# Nanobody designs against undecaprenyl-phosphate 4-deoxy-4-formamido-L-arabinose transferase

Target, from Eubacteriales (possibly a single domain): MNITDVAIIIPCYNPDEKFINFLNDLTEAGYENIIVINDGSKKDTRHFFDEAVRKYKCDLVFHSINLGQGRAYKTGFNYYLSDACGGGV

Starting nanobody, numbered sequentially along the chain: QVQLQESGGGLVQAGGSLRLSCAVSGISASTANMYWYRQAPGKQRELVAIIVISGFTLYADSAKGRFTISRDNTKNTVYLQMDNLKPEDTAVYYCNAYRRRRDYWGQGTQVTVSS

All structures and outcomes here are computed predictions, and none has been tested experimentally.

## Design 1: V52L

V52L, in CDR2, ranks lower than the starting nanobody, which stays the running best. Leucine adds one carbon to the side chain, but neither version settles into a reliable pose, so no contacts explain the difference.

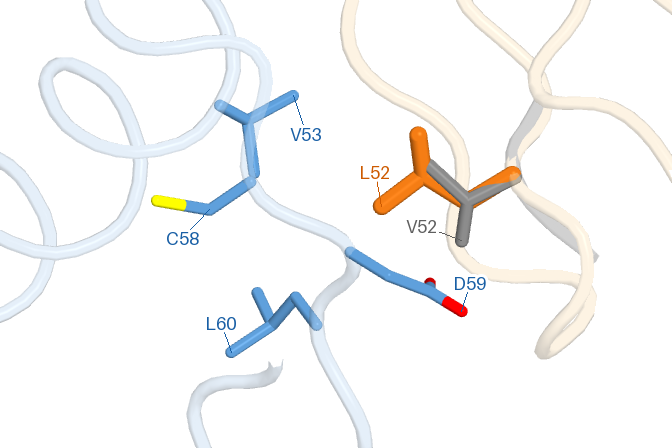
V52L near target V53, D59 and L60, with the old side chain gray (overlaid on the new pose), the new one orange and target residues blue. These views use one predicted model apiece and draw its polar contacts as dashes; the text follows the consensus of the predictions, so the two can differ.

## Design 2: N33I, I53T and F56Y

With N33I in CDR1 and I53T and F56Y in CDR2, the design ranks higher and becomes the running best. A defined pose now appears. Binder I33 and T53 both rest against target D59, on a strand, and T53 hydrogen-bonds to it through backbone and side chain. Binder Y56 lies against target R46, L60 and F62 and hydrogen-bonds to D50, on a helix.

Both new hydroxyls suit these acidic partners, though the gain cannot be assigned to any one mutation.

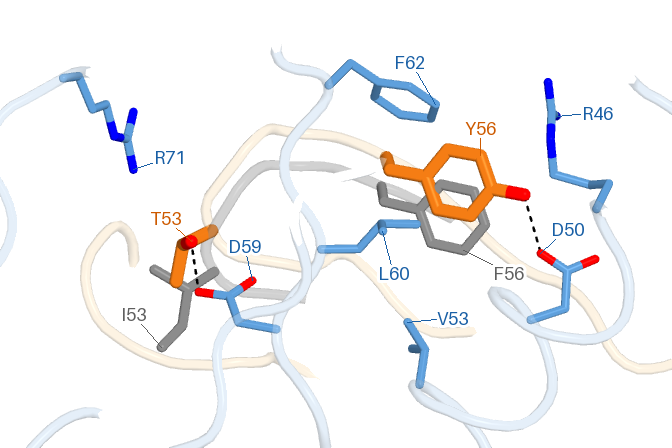
F56Y and I53T with target R46, D50, D59, L60 and F62.

## Design 3: I50H, S54V and Y56M

The CDR2 combination I50H, S54V and Y56M ranks far lower, and the pose becomes uncertain. In the running best, binder I50 touches target V53 and R54, while S54 hydrogen-bonds to the backbone of target L60 and touches V61. The mutations make position 50 more polar and strip the hydroxyls from 54 and 56; any of these could contribute.

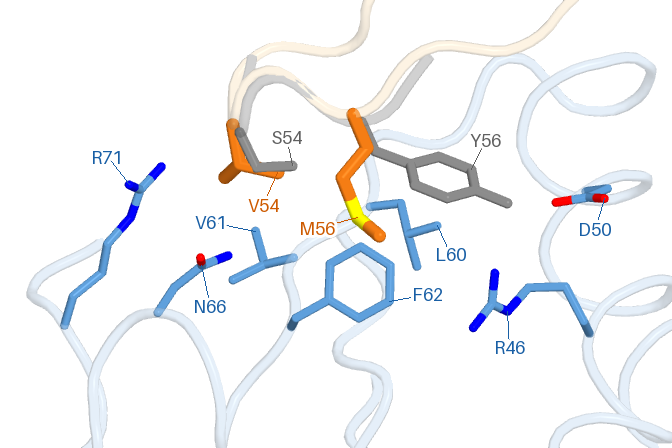
Y56M and S54V overlaid on the earlier pose, near target D50, L60, V61 and F62.

## Design 4: V52T

The design ranks lower with V52T. The binder's valine touches target V53 and L60, whereas threonine reaches only V53, and binder R101 loses its salt bridge to target E32. Trading a methyl for a hydroxyl probably suits this hydrophobic patch poorly.

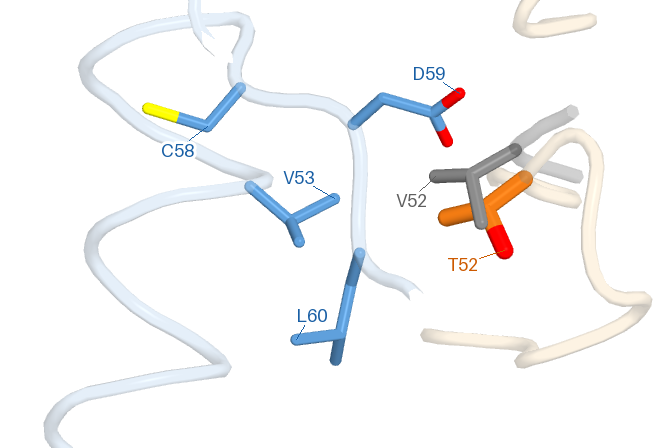
V52T beside target V53 and L60.

## Design 5: Y98K

Y98K, in CDR3, ranks higher and is carried forward. Like tyrosine, lysine hydrogen-bonds to the backbone of target E32 and lies against target K57, but a second hydrogen bond to E32 is gone. Binder R101 gains contact with target D5, and binder D103 loses a salt bridge to K57. A positive charge may suit the nearby acidic residues, but these contacts do not clearly explain the gain.

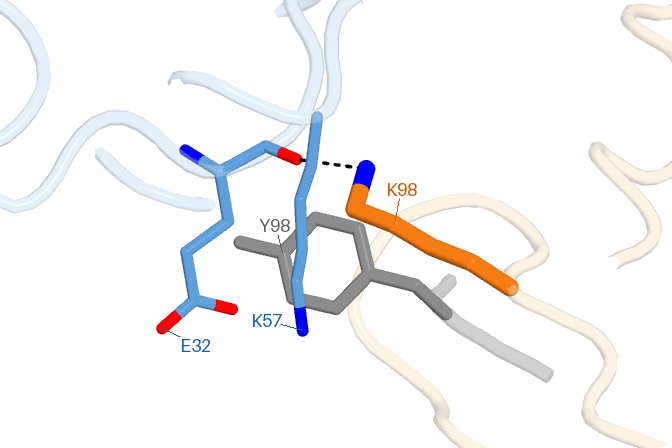
Y98K with target E32 and K57.

## Design 6: Y56W

Y56W ranks far lower than the running best. Tryptophan still covers target L60 and F62 and also reaches R46, but tyrosine's hydrogen bond to target D50 disappears. A larger ring apparently cannot substitute for a well-placed hydroxyl.

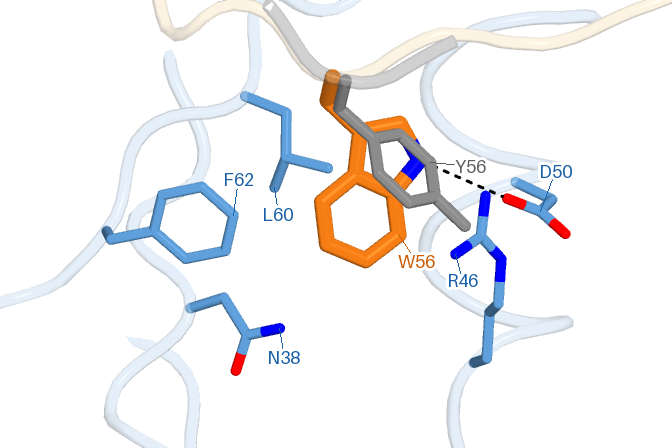
Y56W among target R46, D50, L60 and F62.

## Design 7: T53R

With T53R, the design ranks far lower and has no dependable pose. Arginine could in principle pair with target D59, but threonine already sits against it and makes two hydrogen bonds. The long side chain probably cannot reproduce that close fit.

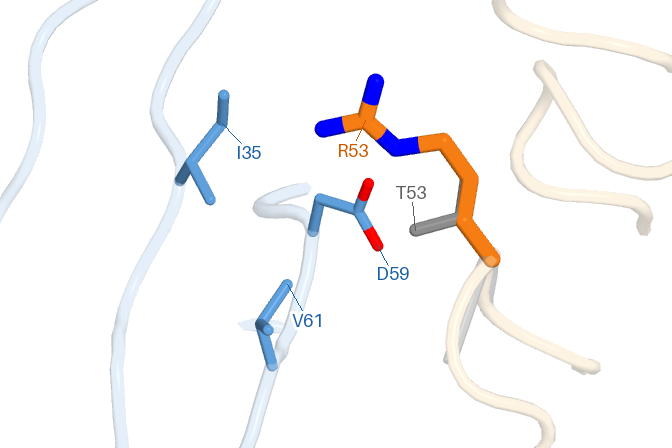
T53R overlaid on the earlier pose, near target D59 and V61.

## Design 8: V52L, Y56E and L58R

Together, V52L, Y56E and L58R rank far lower, leaving the binder's placement unresolved. In the running best, these CDR2 positions cover target D50, V53, L60 and F62. Glutamate may be repelled by D50, and arginine puts a charge where leucine meets V53, but the three effects cannot be separated.

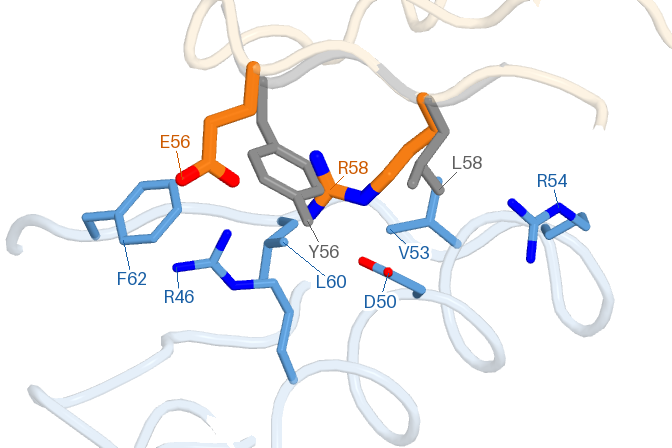
Y56E and L58R overlaid on the earlier pose, near target D50, V53, L60 and F62.

## Design 9: S54I

S54I ranks lower. Isoleucine lies against target L60, V61 and F62, but serine's hydrogen bond to the L60 backbone is lost. At this strand, a small hydrogen-bonding residue seems more useful than added hydrophobic contact.

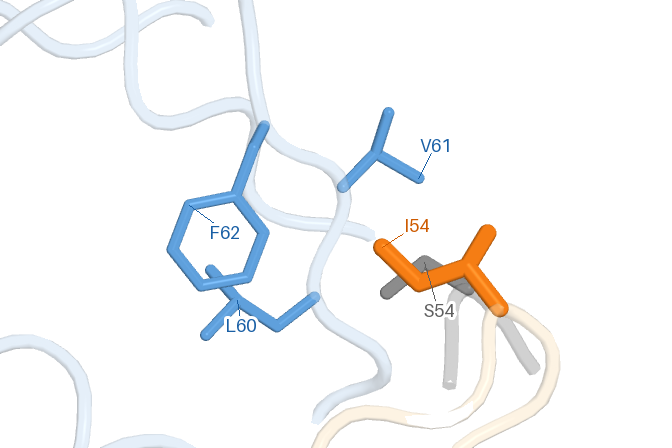
S54I against target L60, V61 and F62.

## Design 10: R100Y

The CDR3 mutation R100Y ranks lower. Arginine only grazes target E32 and N33, while tyrosine settles against N33; binder L47 also loses contact with target R54. Removing a positive charge near an acidic loop residue may outweigh the closer fit.

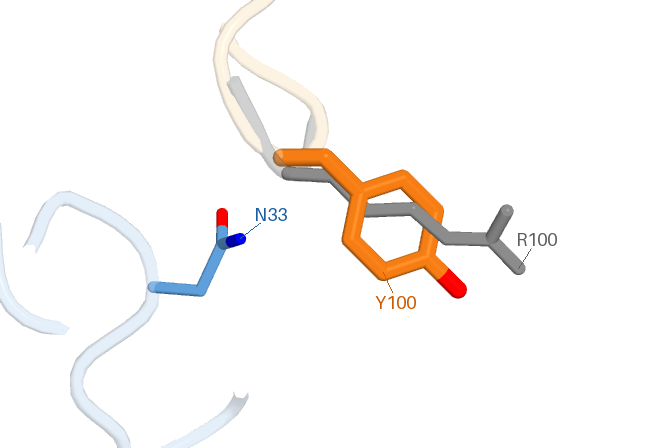
R100Y beside target N33.

## Design 11: L58W

L58W leaves the ranking about the same and is not kept. Leucine touches target D50 and V53, and tryptophan touches D50 and R54 instead. Binder Y56 picks up target R46 and V53, while binder L47 loses R54. The position seems to accept a large ring without benefiting from it.

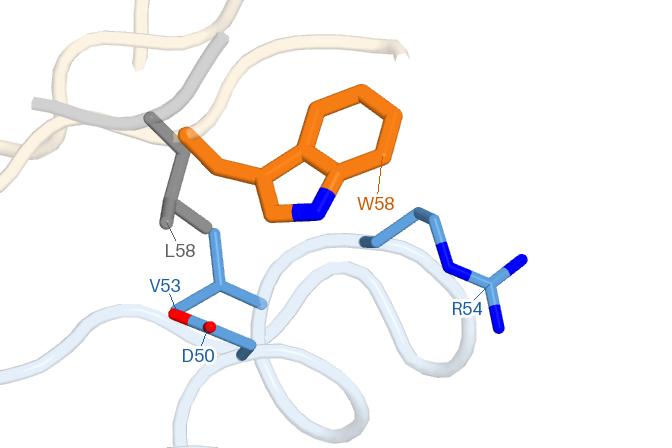
L58W with target D50, V53 and R54.

## Design 12: R100K

R100K ranks about level with the running best, which keeps its arginine. Both side chains only brush target E32 and N33. Set beside the tyrosine result, this suggests that positive charge matters more here than the group carrying it.

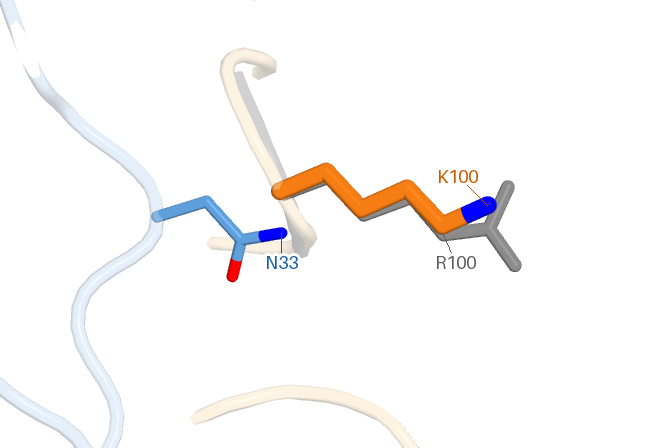
R100K near target N33.

## Design 13: T53V

The design ranks far lower with T53V, and no reliable pose remains. Valine has nearly the shape of threonine, with a methyl in place of the hydroxyl. That makes this good evidence that the side-chain hydrogen bond to target D59 helps anchor the binder.

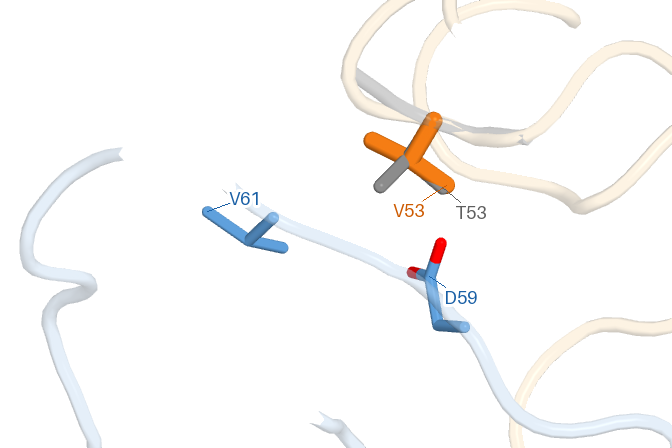
T53V overlaid on the earlier pose, near target D59 and V61.

## Design 14: Y56L

Y56L ranks far lower, with no well-defined pose. Leucine lacks both the ring that covers target L60 and F62 and the hydroxyl that reaches target D50. As with tryptophan, hydrophobic character alone appears insufficient.

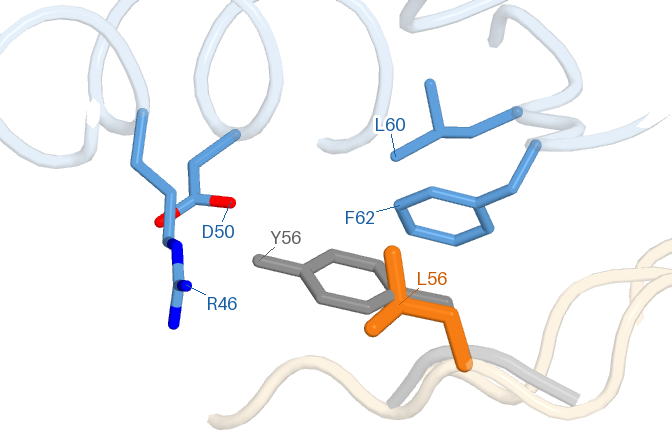
Y56L overlaid on the earlier pose, near target D50, L60 and F62.

## Design 15: R101S

R101S, in CDR3, ranks higher and becomes the running best. Arginine touches target T4, D5 and E32 and forms a salt bridge with D5. Serine gives up D5, keeps the other two and hydrogen-bonds to the T4 backbone.

Binder K98 also gains a hydrogen bond to the backbone of target K57, and binder R100 settles against target N33, although binder L47 loses target R54. The smaller residue may let the loop sit closer.

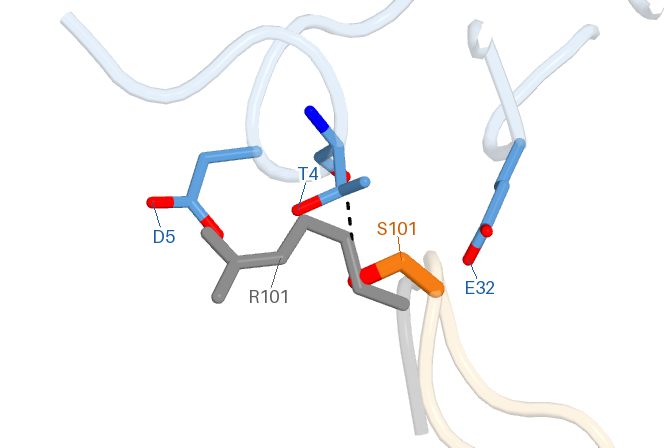
R101S near target T4, D5 and E32, with the old binder overlaid on the new pose.

## Design 16: Y35N

With Y35N, in CDR1, the design ranks far lower. Tyrosine makes only glancing contact with target K57, and asparagine has no lasting target contact. However, binder K98 and R100 lose the contacts they gained with R101S, so the ring may work indirectly by supporting CDR3.

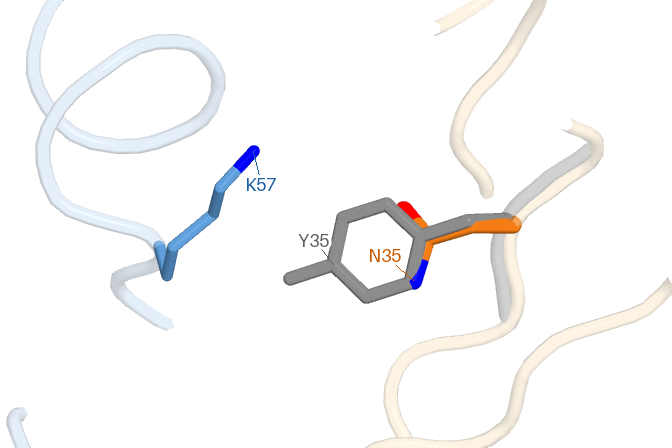
Y35N near target K57.

## Design 17: T31I

T31I, in CDR1, ranks about the same and is not carried forward. Threonine touches and hydrogen-bonds to target D83, whereas isoleucine makes no stable contact. Binder K98 also loses its bond to the backbone of target K57. Both interactions appear dispensable here.

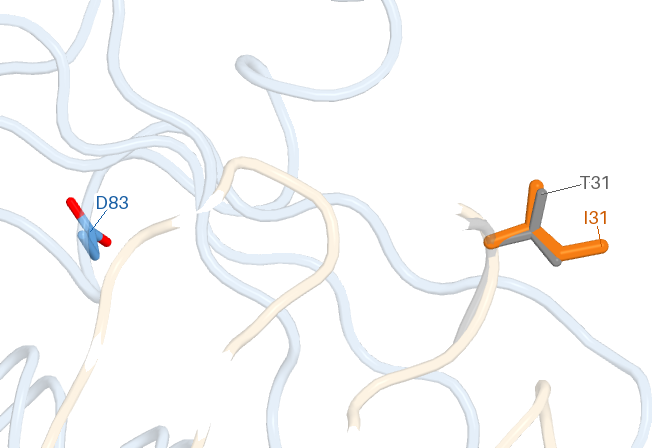
T31I near target D83.

## Design 18: A29L

The ranking is essentially unchanged by A29L, so alanine stays. Neither side chain at this CDR1 position holds a contact with the target, which probably explains why the added bulk matters little.

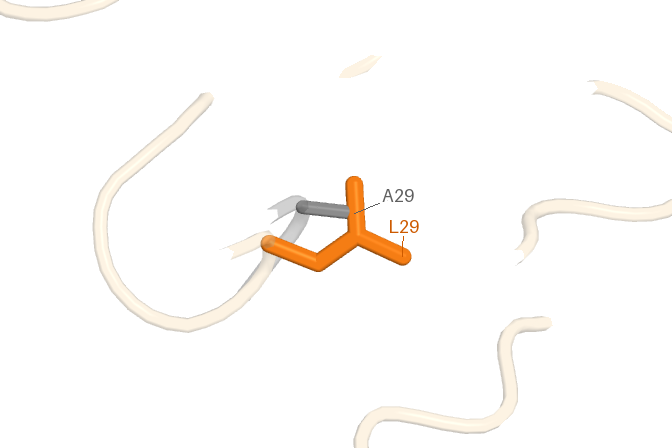
A29L, with no target residue close enough to draw.

## Design 19: Y35F, T53F and Y56F

Combining Y35F, T53F and Y56F ranks far lower and leaves the pose undetermined. Each mutation removes a hydroxyl, including those that bond to target D59 and D50, and position 53 also becomes much bulkier. The result fits the earlier losses at 53 and 56 but isolates none of the three mutations.

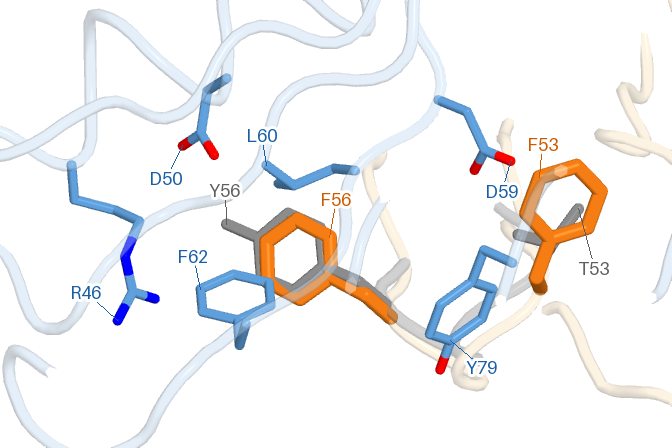
Y56F and T53F overlaid on the earlier pose, near target D50, D59, L60 and F62.

## The resulting nanobody

Design 15 is the best overall, carrying N33I, I53T, F56Y, Y98K and R101S. It ranks far higher than the start, and its interface is predicted with moderate confidence.

Final sequence: QVQLQESGGGLVQAGGSLRLSCAVSGISASTAIMYWYRQAPGKQRELVAIIVTSGYTLYADSAKGRFTISRDNTKNTVYLQMDNLKPEDTAVYYCNAKRRSRDYWGQGTQVTVSS

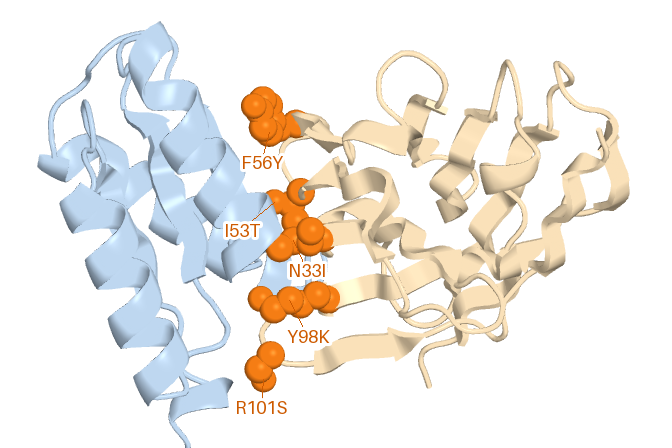
The final complex, with the target pale blue, the binder pale orange and side chains that differ from the start as orange spheres.

## What the predictions favor against this target

The predictions favor a CDR2 that meets the target's D59–F62 strand and neighboring helix with precisely placed hydroxyls. These are threonine at binder 53 for target D59, serine at 54 for the L60 backbone, and tyrosine at 56 to reach D50 while covering L60 and F62. Hydrophobic residues at binder 50, 52 and 58 cover target V53, and binder I33 rests on D59.

In CDR3, the favored residues are lysine at 98, by target E32 and K57, a positive residue at 100, and a small serine at 101 for the T4 backbone. In the final model, binder R99 and R100 both form salt bridges with target D83. Binder Y35 is worth keeping despite its slight direct contact, while positions 29, 31 and 58 tolerate the substitutions tried.

The predictions argue against making binder 52 polar, replacing R100 with tyrosine or shrinking Y35 to asparagine. Above all, they disfavor trading the hydroxyls at 53, 54 and 56 for bulk or hydrophobic surface.